The target is a transcription regulator TrmB N-terminal domain-containing protein from Halobacteria, possibly a single domain of it, with the sequence: MNDVNRDKKGQFESEHGATVETVFEAMEPMEPYTTGEIADMVDAPRRTVYNYLEELAGQGRVRKKKPEPRRAIWIRTI

The starting design is an 88-residue minibinder with the sequence: SPERRAFAASLEAAKAELRRMRRRGDMTPEGMANFLRELRAAVPPGDFLPIFAMAMKDLLAGVPDEAERRRIKQLNREMYARVEREAQ

Predicted structure:
């Protein structure tokens, strides 16, 4: 087995259509969401959406809170 | 952990207060301002927005009337904006 498909699969994953801005625009301000809820809304893999939400949180555009150890909620602030 | 238990207790109290406010007709700018003032005083600063947002989502889930949900959402946005301005 060789690793040629890993590079092509990376390119194919970019074809989901979801972006950081797509995730941000799907969120209603002041509304709390789980990662799974947002993934369903934008029809994108949970892992991809989680990474986008982390980027938005790093930009200060969403707030992350973990009321339970395994469940983060995300809140768009603007 | 004690912090998570405190968060959960504060969240349940906020949910109950919002439901009482709705039942007695206090979903008004004055009523919301009093609620927000009391909530801010009762919780750590980092918990204020999460508790407010989660309690409002819980309230709205129990509101079947679309026009009422829209009014409450607008009140929520206006009061959040006021709270953020006051924190500046």
């Amino acid at each position: 087995m060789n690793d040629v498909n890993r590079d092509k699969k990376g390119q194919f994953e970019s074809e989901h259509g979801a972006t950081v801005e797509t995730v941000f625009e799907a969120m209603e301000p002041m509304e709390p969401y789980t990662t799974g809820e947002i993934a369903d809304m934008v029809d994108a893999p949970r892992r991809t959406v989680y990474n986008y939400l982390e980027e938005l949180a790093g930009q200060g555009r969403v707030r992350k809170k973990k009321p339970e150890p395994r469940r983060a909620i995300w809140i768009r602030t603007i | 952990s004690p912090e998570r238990r405190a968060f959960a207790a504060s969240l349940e109290a906020a949910k109950a207060e919002l439901r009482r406010m709705r039942r007695r007709g206090d979903m008004t700018p004055e009523g919301m301002a009093n609620f927000l003032r009391e909530l801010r005083a009762a919780v750590p600063p980092g918990d204020f927005l999460p508790i407010f947002a989660m309690a409002m989502k819980d309230l709205l889930a129990g509101v079947p009337d679309e026009a009422e949900r829209r009014r409450i959402k607008q009140l929520n946005r206006e009061m959040y904006a006021r709270v953020e301005r006051e924190a500046q």

The site on the target spans strand residues R63 to K65, I73 and I75, the loops at E28 to P32 and P67 to P69, and the helical residue E37. In the starting design, binder helix 3 lays L49, P50, F52, A53 and M54 across the nonpolar surface around target M30, P32 and I75, while its D47 and K57 form salt bridges with target K65 and E37, respectively. Binder helix 1 reaches target K65, P67 and P69, and helix 4 meets target E28 and M30.

Every gain, loss or lack of change described here is estimated by computation rather than measured, as are the structures.

## Variant 1: A53→L and K57→W

Together, A53→L and K57→W in helix 3 are expected to hurt greatly. In the starting design, A53 rests against target P32 and I75, and K57 touches target P32 and pairs with E37. The variant cannot be placed reliably on the target. Added bulk near P32 may be responsible, but the two substitutions cannot be separated. The starting design remains the current lead.

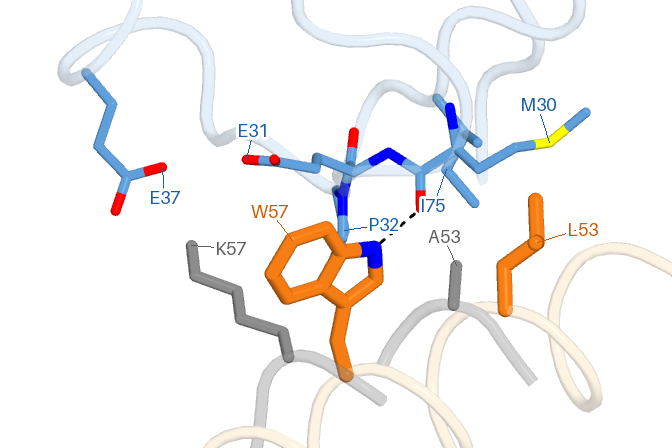
Binder A53→L and K57→W, with old side chains in gray, new ones in orange and target M30, E31, P32, E37 and I75 in blue. Only one of the repeated predictions is pictured each time, with dashes for its possible hydrogen bonds; only those that persist from model to model count as bonds in the text.

## Variant 2: R70→E

The predicted effect of R70→E in helix 4 is negative. R70 has no stable contact with the target, yet the glutamate variant lacks a dependable binding arrangement. The contacts do not explain this, and R70 is retained.

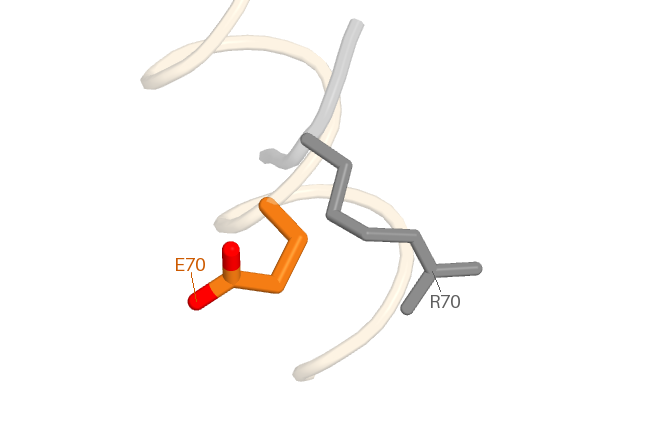
Binder R70→E, with no target residue near enough to be drawn.

## Variant 3: D47→E

D47→E in helix 3 is expected to make little difference. The aspartate forms a salt bridge with target K65, whereas the longer glutamate only grazes that lysine. This suggests that a well-formed bridge is dispensable here, at least while the negative charge remains. The current lead keeps D47.

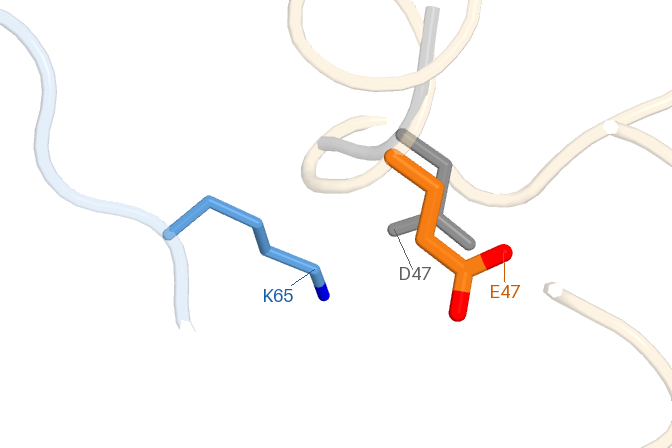
Binder D47→E beside target K65.

## Variant 4: L49→N

With L49→N in helix 3, the design is far inferior by the score. Leucine lies against target M30, R63 and I75, and with asparagine no reliable placement is found. A shorter, polar amide probably covers this largely nonpolar surface poorly and is costly to remove from water. L49 stays.

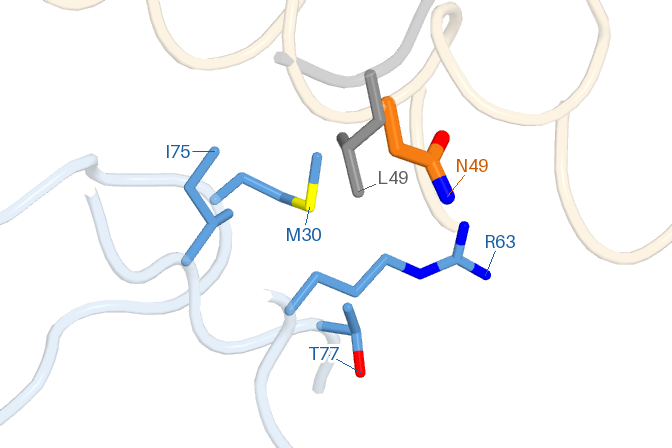
Binder L49→N with target M30, R63, I75 and T77.

## Variant 5: E84→M

E84→M in helix 4 is expected to help, and this variant becomes the current lead. Neither glutamate nor methionine makes lasting contact with the target, so the interface offers no direct explanation. An effect on the binder's own helix or net charge is possible.

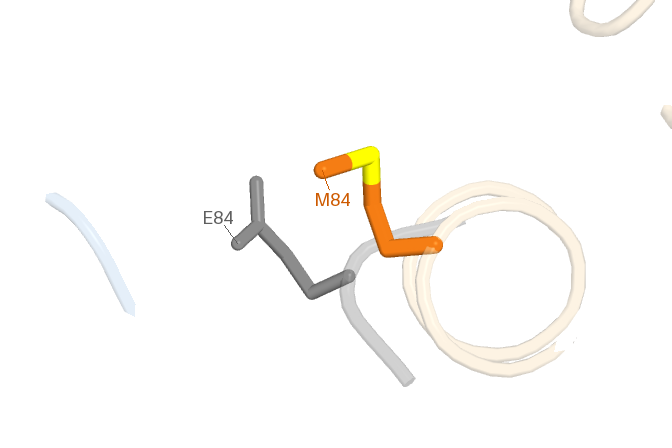
Binder E84→M, with no target residue within drawing range.

## Variant 6: D47→R

D47→R has a negative predicted effect and is not kept. The salt bridge to target K65 disappears, and arginine finds no stable partner. Binder L49 gains packing on target R63 and K65, but binder R4, F7 and P50 lose contact with target P69, K65 and I75, respectively. Since glutamate gives up the bridge without penalty, the likelier cause is a long, positive side chain beside the target's lysine.

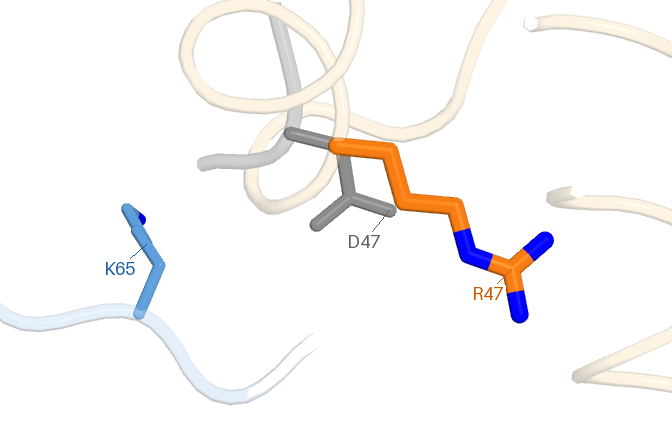
Binder D47→R beside target K65.

## Variant 7: R4→I and P50→F

Combining R4→I in helix 1 with P50→F in helix 3 gives a design far superior by the score. In the current lead R4 touches target E68 and P69, and isoleucine keeps only P69. P50 contacts target K65 and I75, while phenylalanine also reaches R63, K64 and I73. Elsewhere, binder L49 gains packing on target R63 and binder K57 gains a hydrogen bond to the target P32 backbone, while binder A53 and R77 lose packing on target I75 and P29, respectively.

The ring plausibly covers strand surface that proline cannot reach, although this variant alone cannot assign the gain to either substitution. Both join E84→M in the current lead.

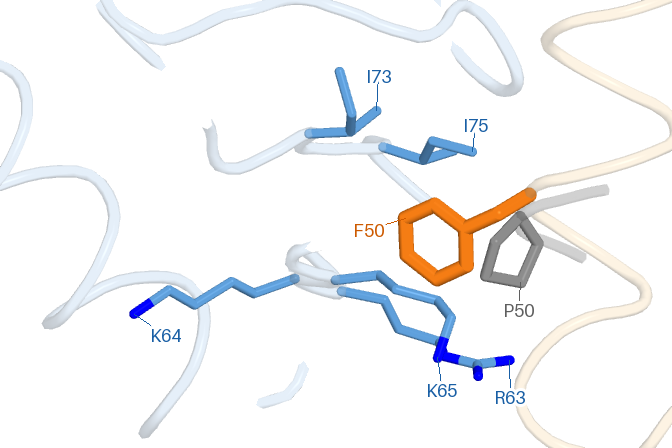
Binder P50→F with target R63, K64, K65, I73 and I75.

## Variant 8: K57→R

The predicted effect of K57→R is neutral. Arginine reproduces the lysine's packing on target P32, its hydrogen bond to that residue's backbone and its salt bridge with target E37. Either long, basic side chain appears to fit, and the current lead keeps K57.

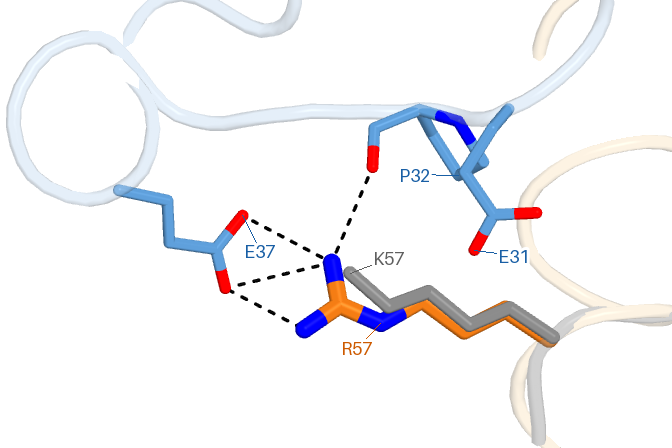
Binder K57→R with target E31, P32 and E37.

## Variant 9: F50→I

F50→I is expected to hurt substantially. Isoleucine touches target K65 and I75, as proline did, and gives up R63, K64 and I73. Binder A53 regains its contact with target I75, which does not compensate. Hydrophobicity alone thus seems insufficient, and the result supports a major role for the ring's reach in variant 7. F50 is retained.

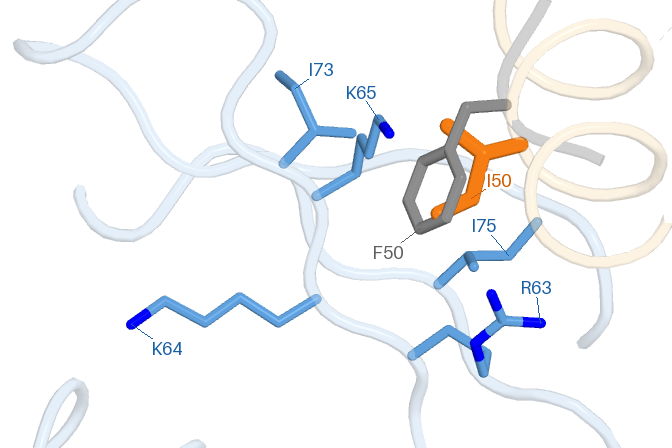
Binder F50→I with target R63, K64, K65, I73 and I75.

## Variant 10: K57→Y

By the score, K57→Y is about level with the current lead. Tyrosine still rests on target P32 but makes neither the backbone hydrogen bond nor the salt bridge to target E37. Binder A53 also loses target P32, and binder K73 loses its bridge to target E28. The polar contacts of position 57 therefore appear replaceable when its packing is preserved. The substitution is not adopted.

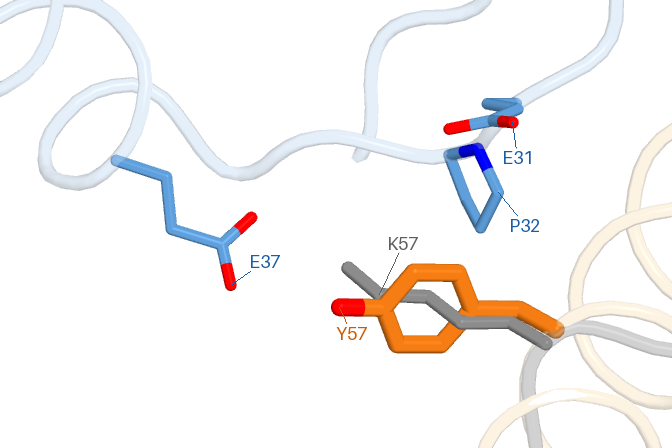
Binder K57→Y with target E31, P32 and E37.

## Variant 11: I4→P and M54→A

For I4→P in helix 1 with M54→A in helix 3, the predicted effect is strongly negative. Position 4 trades packing on target P69 for a glancing contact with P67. M54 lies against target P32 and I73, whereas alanine scarcely reaches P32. Binder K57 loses its hydrogen bond to the target backbone, and binder K73 its bridge to target E28. Proline may disturb helix 1 and alanine may leave a cavity, but their shares are unresolved. Neither is kept.

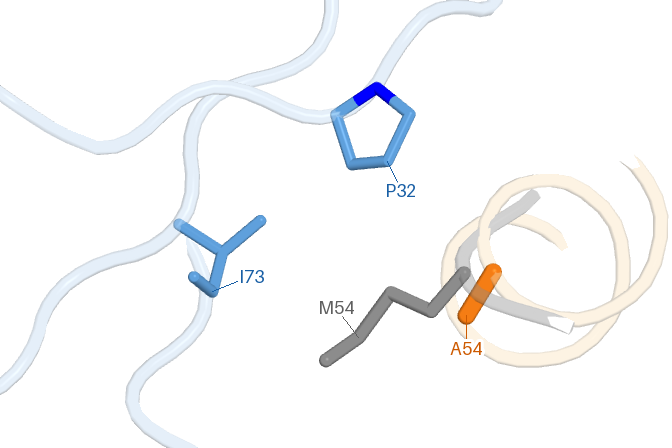
Binder M54→A with target P32 and I73.

## Variant 12: M54→L

M54→L is expected neither to help nor to hurt appreciably. Leucine keeps the packing on target P32 but not on I73, and binder K57 loses its hydrogen bond to the P32 backbone. A sizeable nonpolar side chain against P32 may be enough here. The current lead keeps M54.

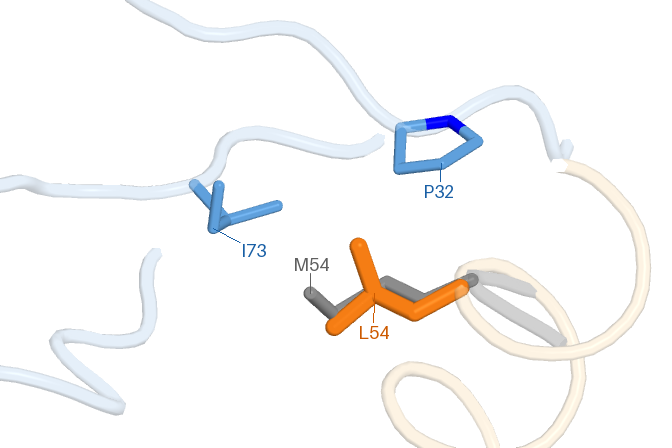
Binder M54→L with target P32 and I73.

## Variant 13: I4→V

I4→V leaves the score essentially unchanged and is not carried forward. Isoleucine contacts target P69, while the smaller valine only brushes P67. Packing from position 4 onto this loop apparently contributes little.

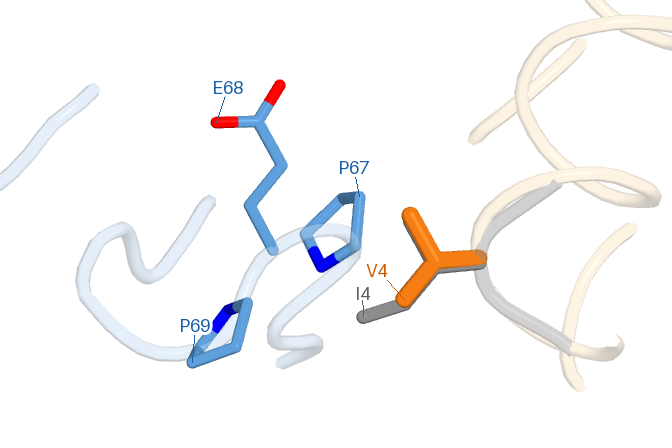
Binder I4→V with target P67, E68 and P69.

## Variant 14: K73→R

K73→R in helix 4 has a neutral predicted effect. In the current lead the lysine pairs with target E28 and E31, and arginine pairs with E31 alone. A positive charge near this acidic loop may serve without any exact pairing. K73 stays.

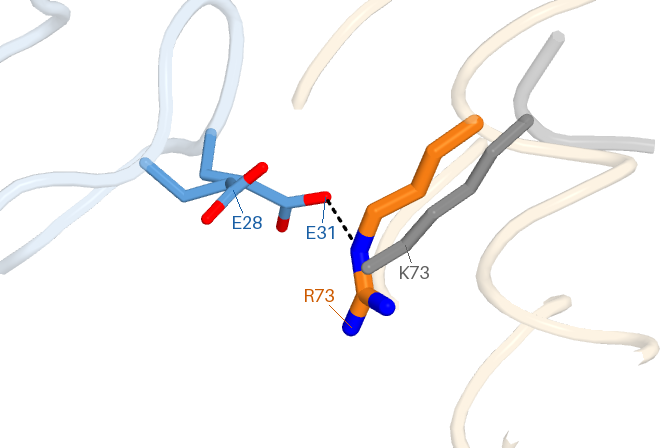
Binder K73→R with target E28 and E31.

## Variant 15: I4→M

The I4→M variant is comparable to the current lead by the score. Methionine keeps the contact with target P69 and adds E68. Taken with the valine result, this suggests that somewhat more or less packing on the loop matters little. I4 is retained.

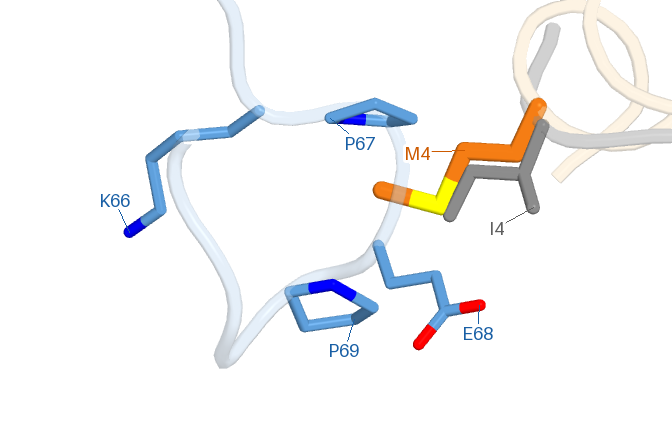
Binder I4→M with target K66, P67, E68 and P69.

## Variant 16: N76→G

The predicted effect of N76→G in helix 4 is positive, and the substitution enters the current lead. Neither residue has a persistent target contact, so the contacts leave the gain unexplained. Glycine usually destabilizes helices, which makes this result a poor basis for a general rule.

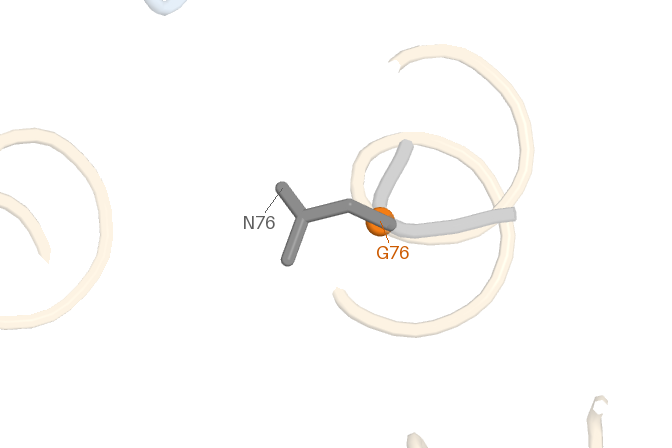
Binder N76→G, with no target residue close enough to show.

## Variant 17: F50→Y

F50→Y is markedly inferior by the score. Tyrosine still contacts target R63, K64, K65 and I75 but loses I73, and the backbone of binder G46 no longer hydrogen-bonds to target R63. The added hydroxyl may be too bulky or too polar for this spot, shifting the ring and the nearby backbone. F50 stays.

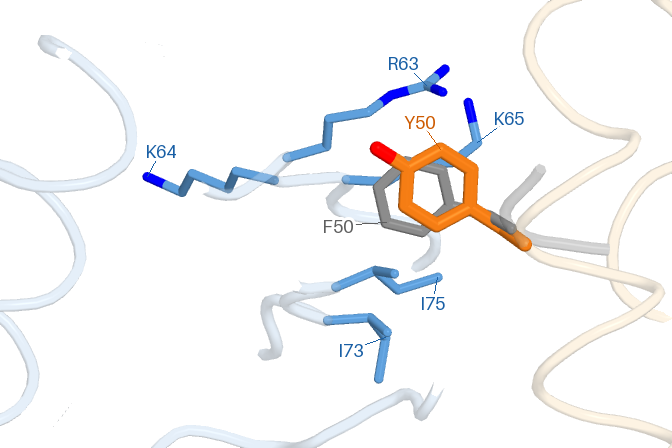
Binder F50→Y with target R63, K64, K65, I73 and I75.

## Variant 18: F52→W

Little change is expected from F52→W in helix 3. Both rings lie against target M30, so the larger indole seems to be accommodated without adding anything useful. The current lead keeps F52.

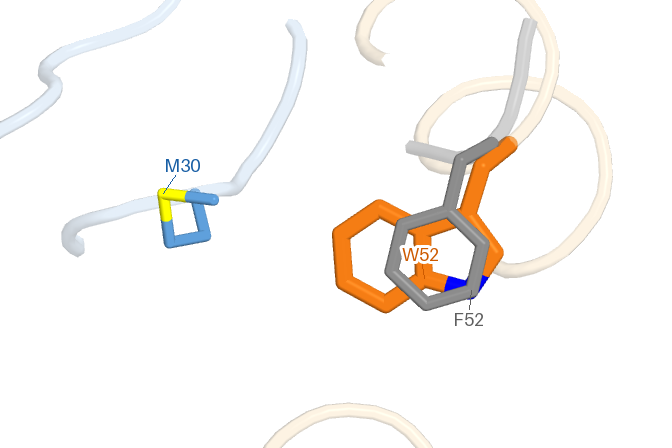
Binder F52→W beside target M30.

## The final design

The best design overall is variant 16, which carries R4→I, P50→F, N76→G and E84→M. It is far superior to the starting design by the score, and its interface is predicted with confidence.

Its sequence is: SPEIRAFAASLEAAKAELRRMRRRGDMTPEGMANFLRELRAAVPPGDFLFIFAMAMKDLLAGVPDEAERRRIKQLGREMYARVMREAQ

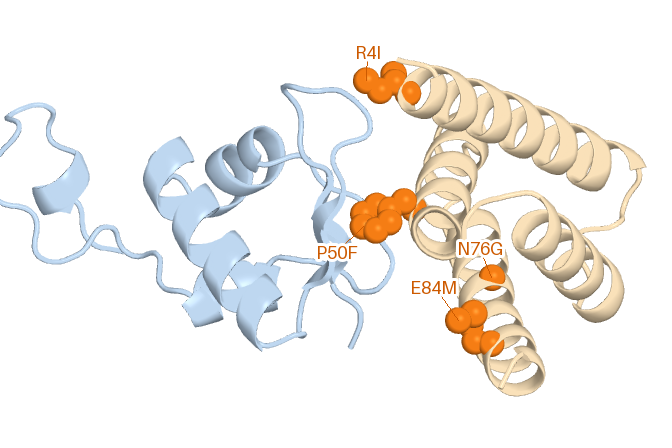
The whole final complex, with the target in pale blue, the binder in pale orange and side chains that differ from the start as orange spheres.

## What the predictions favor

The predictions favor a nonpolar face on binder helix 3, laid across the target's strands and its M30 and P32. Position 50 shows the clearest preference, for phenylalanine spanning target R63 to K65, I73 and I75. Beside it, they favor leucine at 49 and accept phenylalanine or tryptophan at 52 and methionine or leucine at 54. Alanine is the safer choice at 53, although enlargement there is tested only alongside another substitution.

The rim of the modelled interface is more permissive. Binder position 47 accepts either acidic residue near target K65, position 73 takes lysine or arginine near target E28 and E31, and position 57 takes lysine, arginine or tyrosine against target P32. Isoleucine, valine and methionine perform alike at position 4. Binder M84 and G76 are also favored, for reasons the contacts do not reveal.

The predictions argue against asparagine at 49, isoleucine or tyrosine in place of F50, arginine at 47 and glutamate at 70. They also disfavor A53→L combined with K57→W, and I4→P combined with M54→A.